# Side-chain swaps in a minibinder against the KH-like domain of Der

A tyrosine, offering both an aromatic ring and a hydrogen-bonding hydroxyl, sits among the largely hydrophobic β-strand residues of the site examined here. The target is the KH-like domain of the GTPase Der from *Desulfosudis oleivorans*, and the binder is a 77-residue miniprotein that meets it with two helices.

Target sequence: FNIKTGELNNIFERATRSKEPPFHKGRRLKFNYAVQVATGPPTFICFVNFPSGVHFSYKRYLINAIRRETGLDKTPIRLFFREKP

Starting binder: QRPLTAIERALRLFELLSARLPKILGRIISFREIAERAAAAIVEYQQNGGIVSDDPDERERALQLLTAKVVRAVAAQ

This is the structural model for those sequences.
């Protein structure tokens, strides 16, 4: 499975608009952009202002959003969060 | 130390490539474009049978090849 970066980022933009990430320690998480770095299994990096602030439930929400939009119902999906360089 | 998984090896290669490319291309293209090109190059490398190794020497060889490929692609546009 391989998704174009533009389509991937549209998924993240829709998902984060539909359910805003919670504040973490008084700071709002900002999701900058995402890329795909592997295909077996599909593996994504999402760049955020502080990766430690992404709660497990919100990560699950984002993975489920990817599944809904791509149809990857039965494959593992790996999603990682990193600071922007 | 335990061996890295295939995913961890791909993440390490991406991190190294995305750290190396801005030193060459950071005044020419944005960091977002660098990250996009680095990720696409790694995916393409794997799809063409390229080995993503945790051996430091093999990883450096892959980094040199991928760096040159991305730089050439940017210069050709």
């Amino acid at each position: 499975f391989n998704i174009k970066t533009g389509e991937l980022n549209n998924i993240f933009e829709r998902a984060t608009r539909s359910k805003e990430p919670p504040f973490h320690k008084g700071r709002r998480l900002k999701f900058n952009y995402a890329v795909q770095v592997a295909t077996g299994p599909p593996t994504f990096i999402c760049f955020v202002n502080f990766p430690s602030g992404v709660h497990f439930s919100y990560k699950r929400y984002l993975i489920n959003a990817i599944r809904r939009e791509t149809g990857l119902d039965k494959t593992p999906i790996r999603l990682f969060f990193r600071e922007k360089p | 130390q335990r061996p890295l998984t295939a995913i961890e090896r791909a993440l390490r290669l991406f991190e190294l490539l995305s750290a190396r490319l801005p030193k060459i291309l950071g005044r020419i293209i944005s960091f977002r474009e660098i990250a996009e090109r680095a990720a696409a190059a790694i995916v393409e490398y794997q799809q063409n049978g390229g080995i993503v190794s945790d051996d430091p020497d093999e990883r450096e060889r892959a980094l040199q090849l991928l760096t040159a490929k991305v730089v050439r692609a940017v210069a050709a546009q």

All structures and effects on binding are computed, not measured. Each variant carries one swap in the binder and is compared with the parent, the best design up to that point.

## F14E

Binder F14, in helix 1, rests against target V35, V37, I45 and F47. Replacing it with glutamate is expected to hurt. The variant has no reliably predicted pose, probably because a carboxylate is costly to bury in this nonpolar patch.

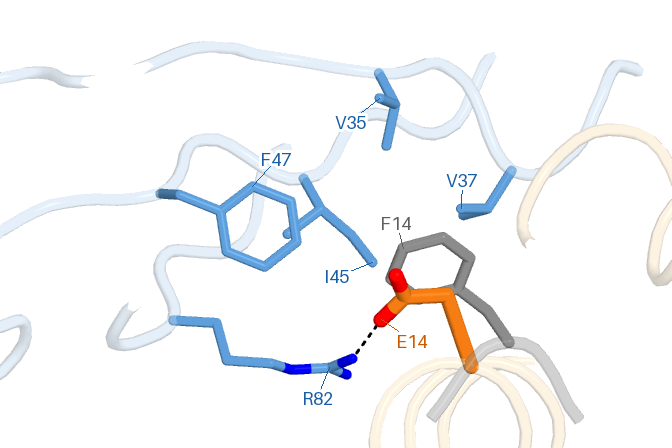
F14E beside target V35, V37, I45, F47 and R82, with the old side chain gray, the new one orange and target residues blue. Throughout, dashed lines are the polar contacts of just the one model drawn; the description keeps to bonds found in a majority of the models.

## F14L

Leucine is placed at the same position, where the ring meets that hydrophobic patch. This swap is also expected to hurt. Placement of the binder again becomes uncertain, suggesting that the patch needs the size or flatness of phenylalanine as well as its hydrophobicity.

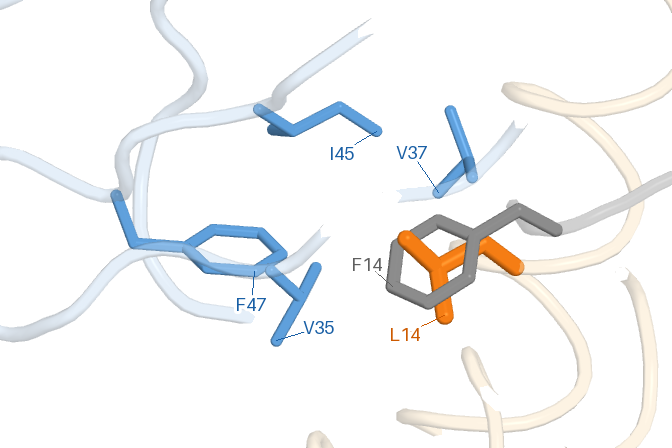
F14L with target V35, V37, I45 and F47.

## Q1M

Binder Q1, in the N-terminal loop, makes no lasting contact with the target. Methionine is expected to make little difference, and the parent stands. It too stays unengaged, which likely explains the result.

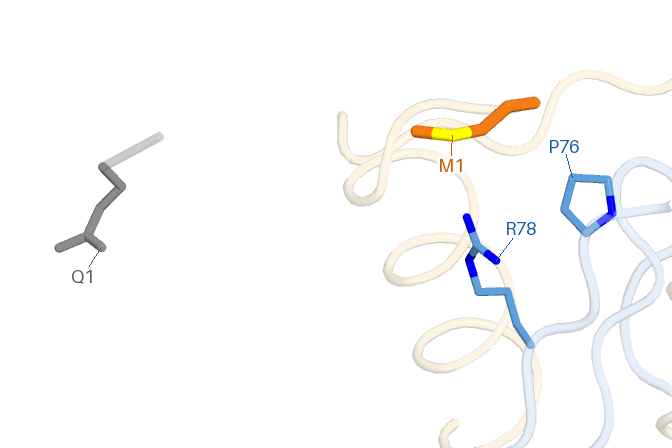
Q1M with target P76 and R78, the old binder overlaid on the new pose.

## V43M

In helix 2, binder V43 touches target V37. With methionine, predicted binding is about the same, so valine stays. The longer side chain also reaches target Q36, and binder R32 gains a backbone hydrogen bond to target Y33, but these additions bring no evident advantage.

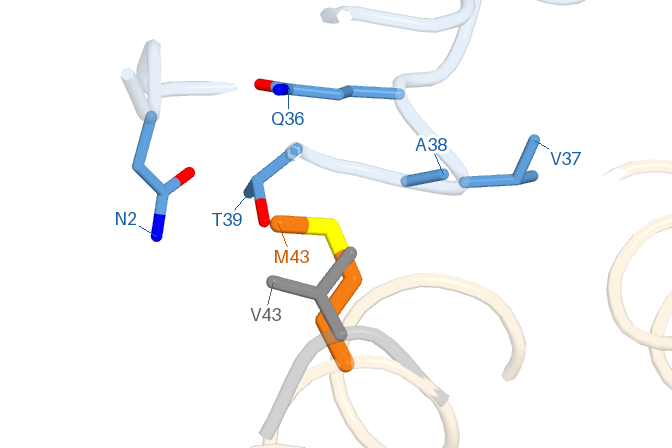
V43M with target N2, Q36, V37, A38 and T39.

## E36W

Binder E36, in helix 2, lies against T5 in a target helix. A swap to tryptophan is expected to be neutral and is not kept. The indole meets the same threonine, suggesting a position tolerant of both size and charge.

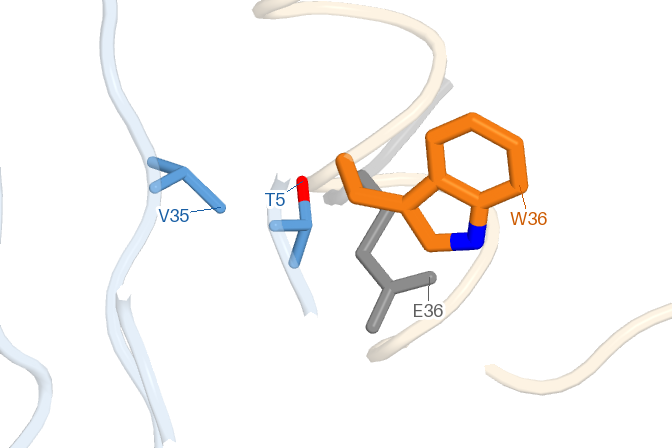
E36W with target T5 and V35.

## R32Q

Binder R32, a helical turn earlier, leans on target Y33. Glutamine is expected neither to help nor to hurt, and arginine remains. The tyrosine contact survives, so it probably does not depend on a positive charge.

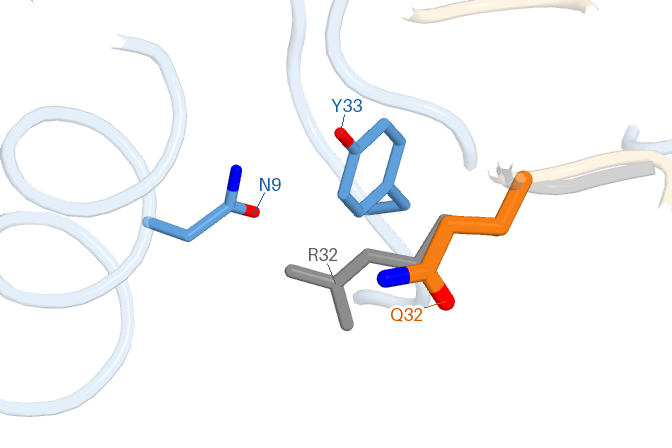
R32Q with target N9 and Y33.

## P22R

Binder P22 sits in helix 1 without a persistent target partner. Arginine here is expected to help greatly, and this variant becomes the parent. R22 reaches target loop residue P85, while binder V43 gains contact with target T39. The added reach may contribute, as may removing a proline, which cannot donate a helical backbone hydrogen bond.

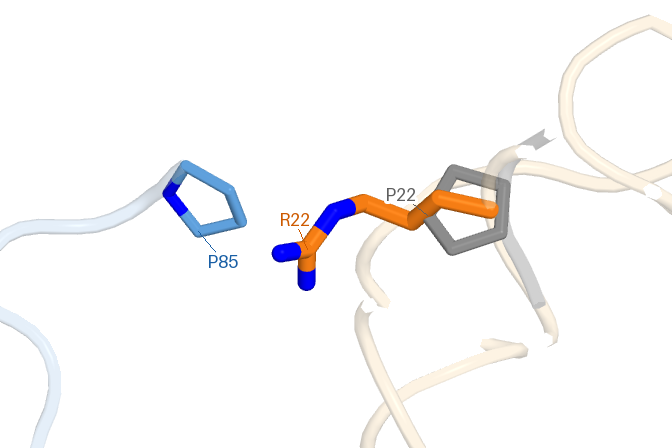
P22R with target P85.

## A39V

The methyl group of binder A39, in helix 2, meets target V35. Enlarging it to valine is expected to hurt badly. No dependable pose emerges, plausibly because the helix lies too close to the strand to accommodate a branched side chain.

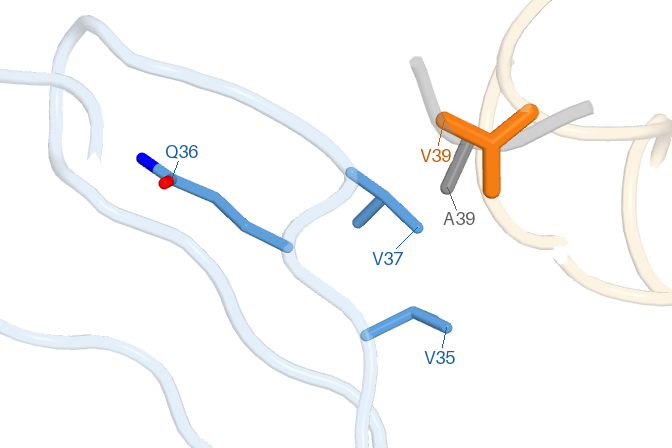
A39V with target V35, Q36 and V37.

## R22E

This swap reverses the charge of binder R22, which touches target P85. It is expected to hurt severely, and arginine is retained. E22 has no stable target contact, although binder F31 now meets target K84. Since glutamate also supplies the backbone NH that proline lacks, arginine's advantage probably involves its charge or length beyond any repair of the helix.

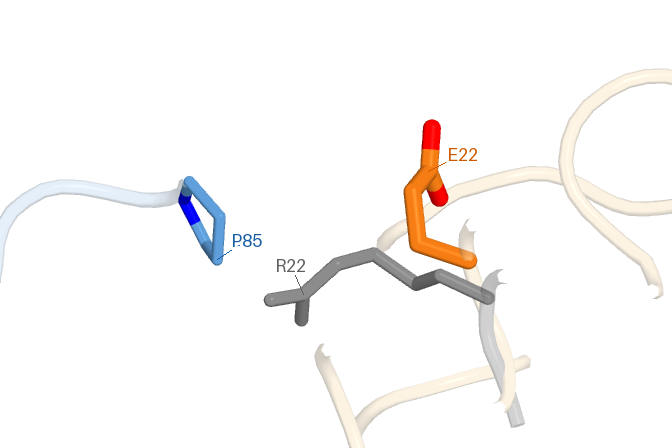
R22E with target P85.

## A35H

Binder A35, in helix 2, contacts only target Y33. Histidine is expected to help, and it joins R22 in the parent. Its ring hydrogen-bonds to target Y33 and nestles against Y33, F47 and P85, apparently filling space that alanine left open. Binder R22 loses its contact with P85, so that contact may not be the whole reason arginine is favored.

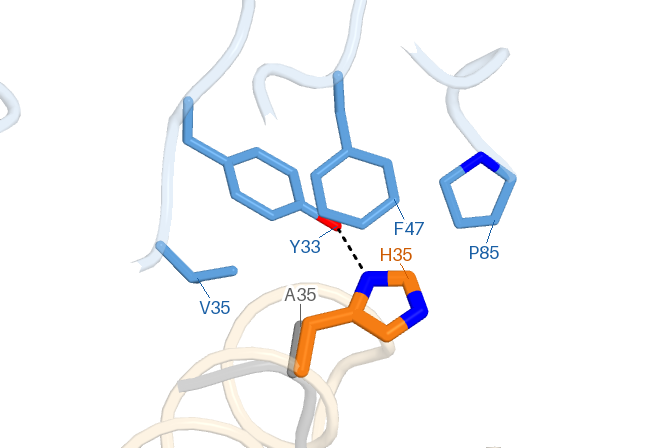
A35H with target Y33, V35, F47 and P85.

## L11K

Binder L11, in helix 1, covers target I45 and F80. Introducing lysine is expected to hurt considerably. The binder can no longer be placed with confidence, likely because a charged amine loses hydration on this hydrophobic surface, close to the similarly charged target R82.

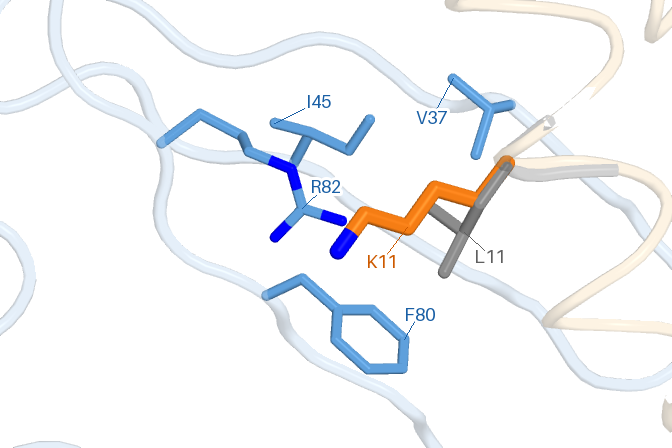
L11K with target V37, I45, F80 and R82, the variant overlaid on the earlier design's pose.

## I7L

Binder I7, early in helix 1, touches target P41, R78 and F80. Its isomer leucine is expected to hurt. L7 keeps the contacts with R78 and F80 but exchanges P41 for target T43. Its different branching may fit less well, though the contacts alone do not explain the loss.

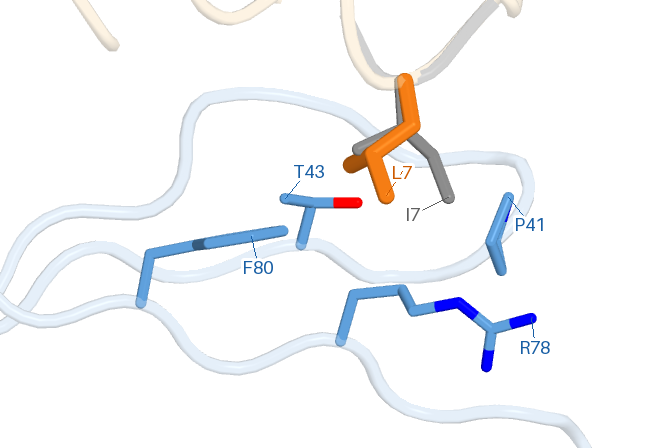
I7L with target P41, T43, R78 and F80.

## I7S

Serine next replaces the same isoleucine, again starting from contacts with target P41, R78 and F80. The swap is expected to help and is carried forward. S7 touches target T43, R78 and F80 and hydrogen-bonds to T43, while binder L11 gains contact with target R82. Leucine reaches the same partners without benefit, so serine's hydroxyl or small size is the likely cause.

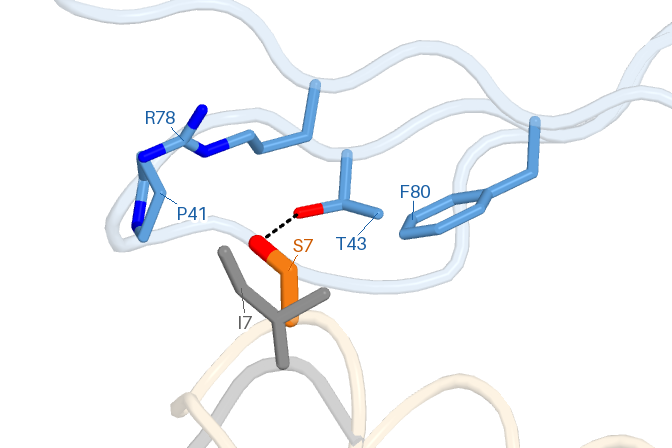
I7S with target P41, T43, R78 and F80.

## A6P

Binder A6, in helix 1, only grazes target loop residues G40 and P41. No appreciable change is expected from proline, and alanine stays. Contact remains marginal, and proline is probably tolerated because it lies near the start of the helix, where its missing NH costs little.

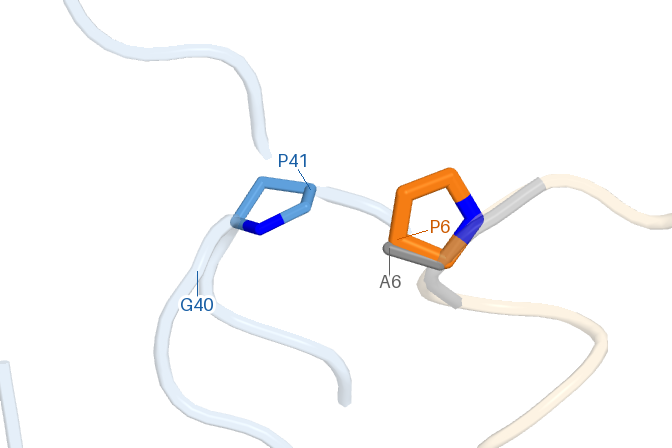
A6P with target G40 and P41.

## Q46E

Binder Q46, in helix 2, rests on target A38 and hydrogen-bonds to the backbone of target T39. Glutamate is expected to leave binding much as it is, so the parent is unchanged. E46 keeps the backbone bond and adds a bond to the T39 side chain, but leaves A38. Binder R22 regains target P85 while binder V43 loses T39, and these gains and losses may cancel.

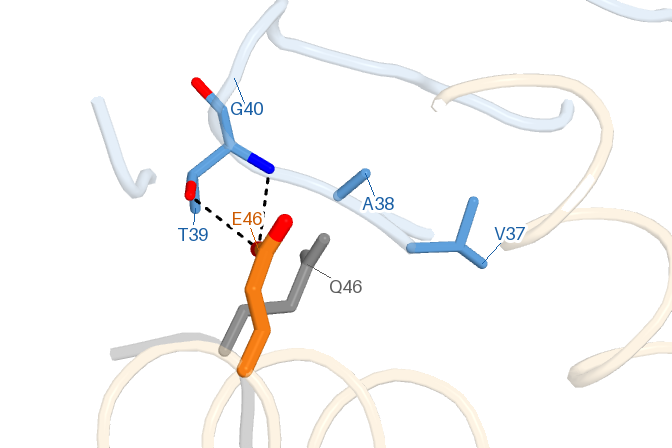
Q46E with target V37, A38, T39 and G40.

## H35R

Binder H35 hydrogen-bonds to target Y33 and lies against Y33, F47 and P85. Exchanging it for arginine is expected to hurt. R35 still meets F47 and P85 but loses the tyrosine altogether. Alanine reaches only the tyrosine, so histidine seems to be preferred because it spans the whole group and supplies the hydrogen bond.

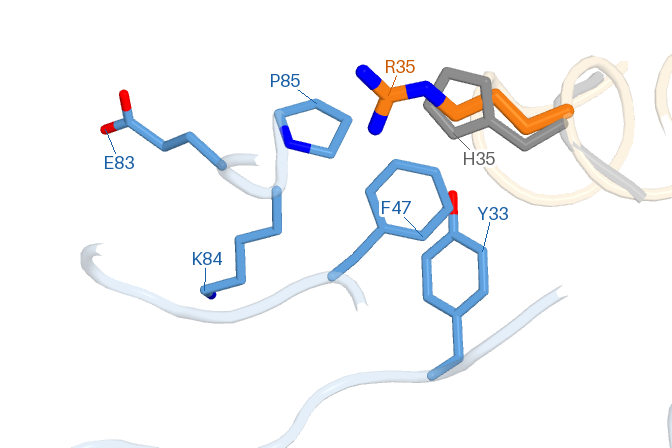
H35R with target Y33, F47, E83, K84 and P85.

## I7S/P22R/A35H

The best design overall carries I7S/P22R/A35H. It is predicted to bind far better than the starting binder, with a confidently modelled interface.

Final binder: QRPLTASERALRLFELLSARLRKILGRIISFREIHERAAAAIVEYQQNGGIVSDDPDERERALQLLTAKVVRAVAAQ

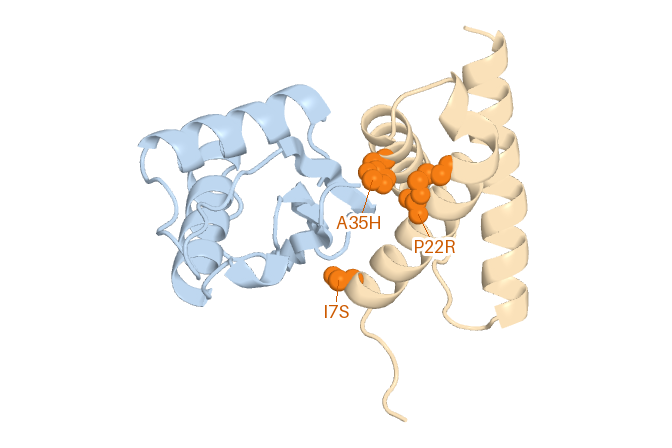
The final complex, with the target pale blue, the binder pale orange and the side chains changed by I7S/P22R/A35H as orange spheres.

The predictions favor a hydrophobic core against the target's strands: an aromatic binder F14 over target V35, V37, I45 and F47, a nonpolar binder L11 over target I45 and F80, and a small binder A39 against target V35. Around it they favor compact hydrogen-bonding side chains, serine at position 7 for target T43 and histidine at 35 for target Y33, together with arginine at 22. Binder E15 keeps a salt bridge to target R82, although no variant tests its importance.

Binder positions 1, 6, 32, 36, 43 and 46 tolerate the swaps tried without predicted gain. The predictions disfavor charge in the core (lysine at 11, glutamate at 14), leucine at 7 or 14, added bulk at 39, proline or glutamate at 22, and arginine in place of histidine at 35.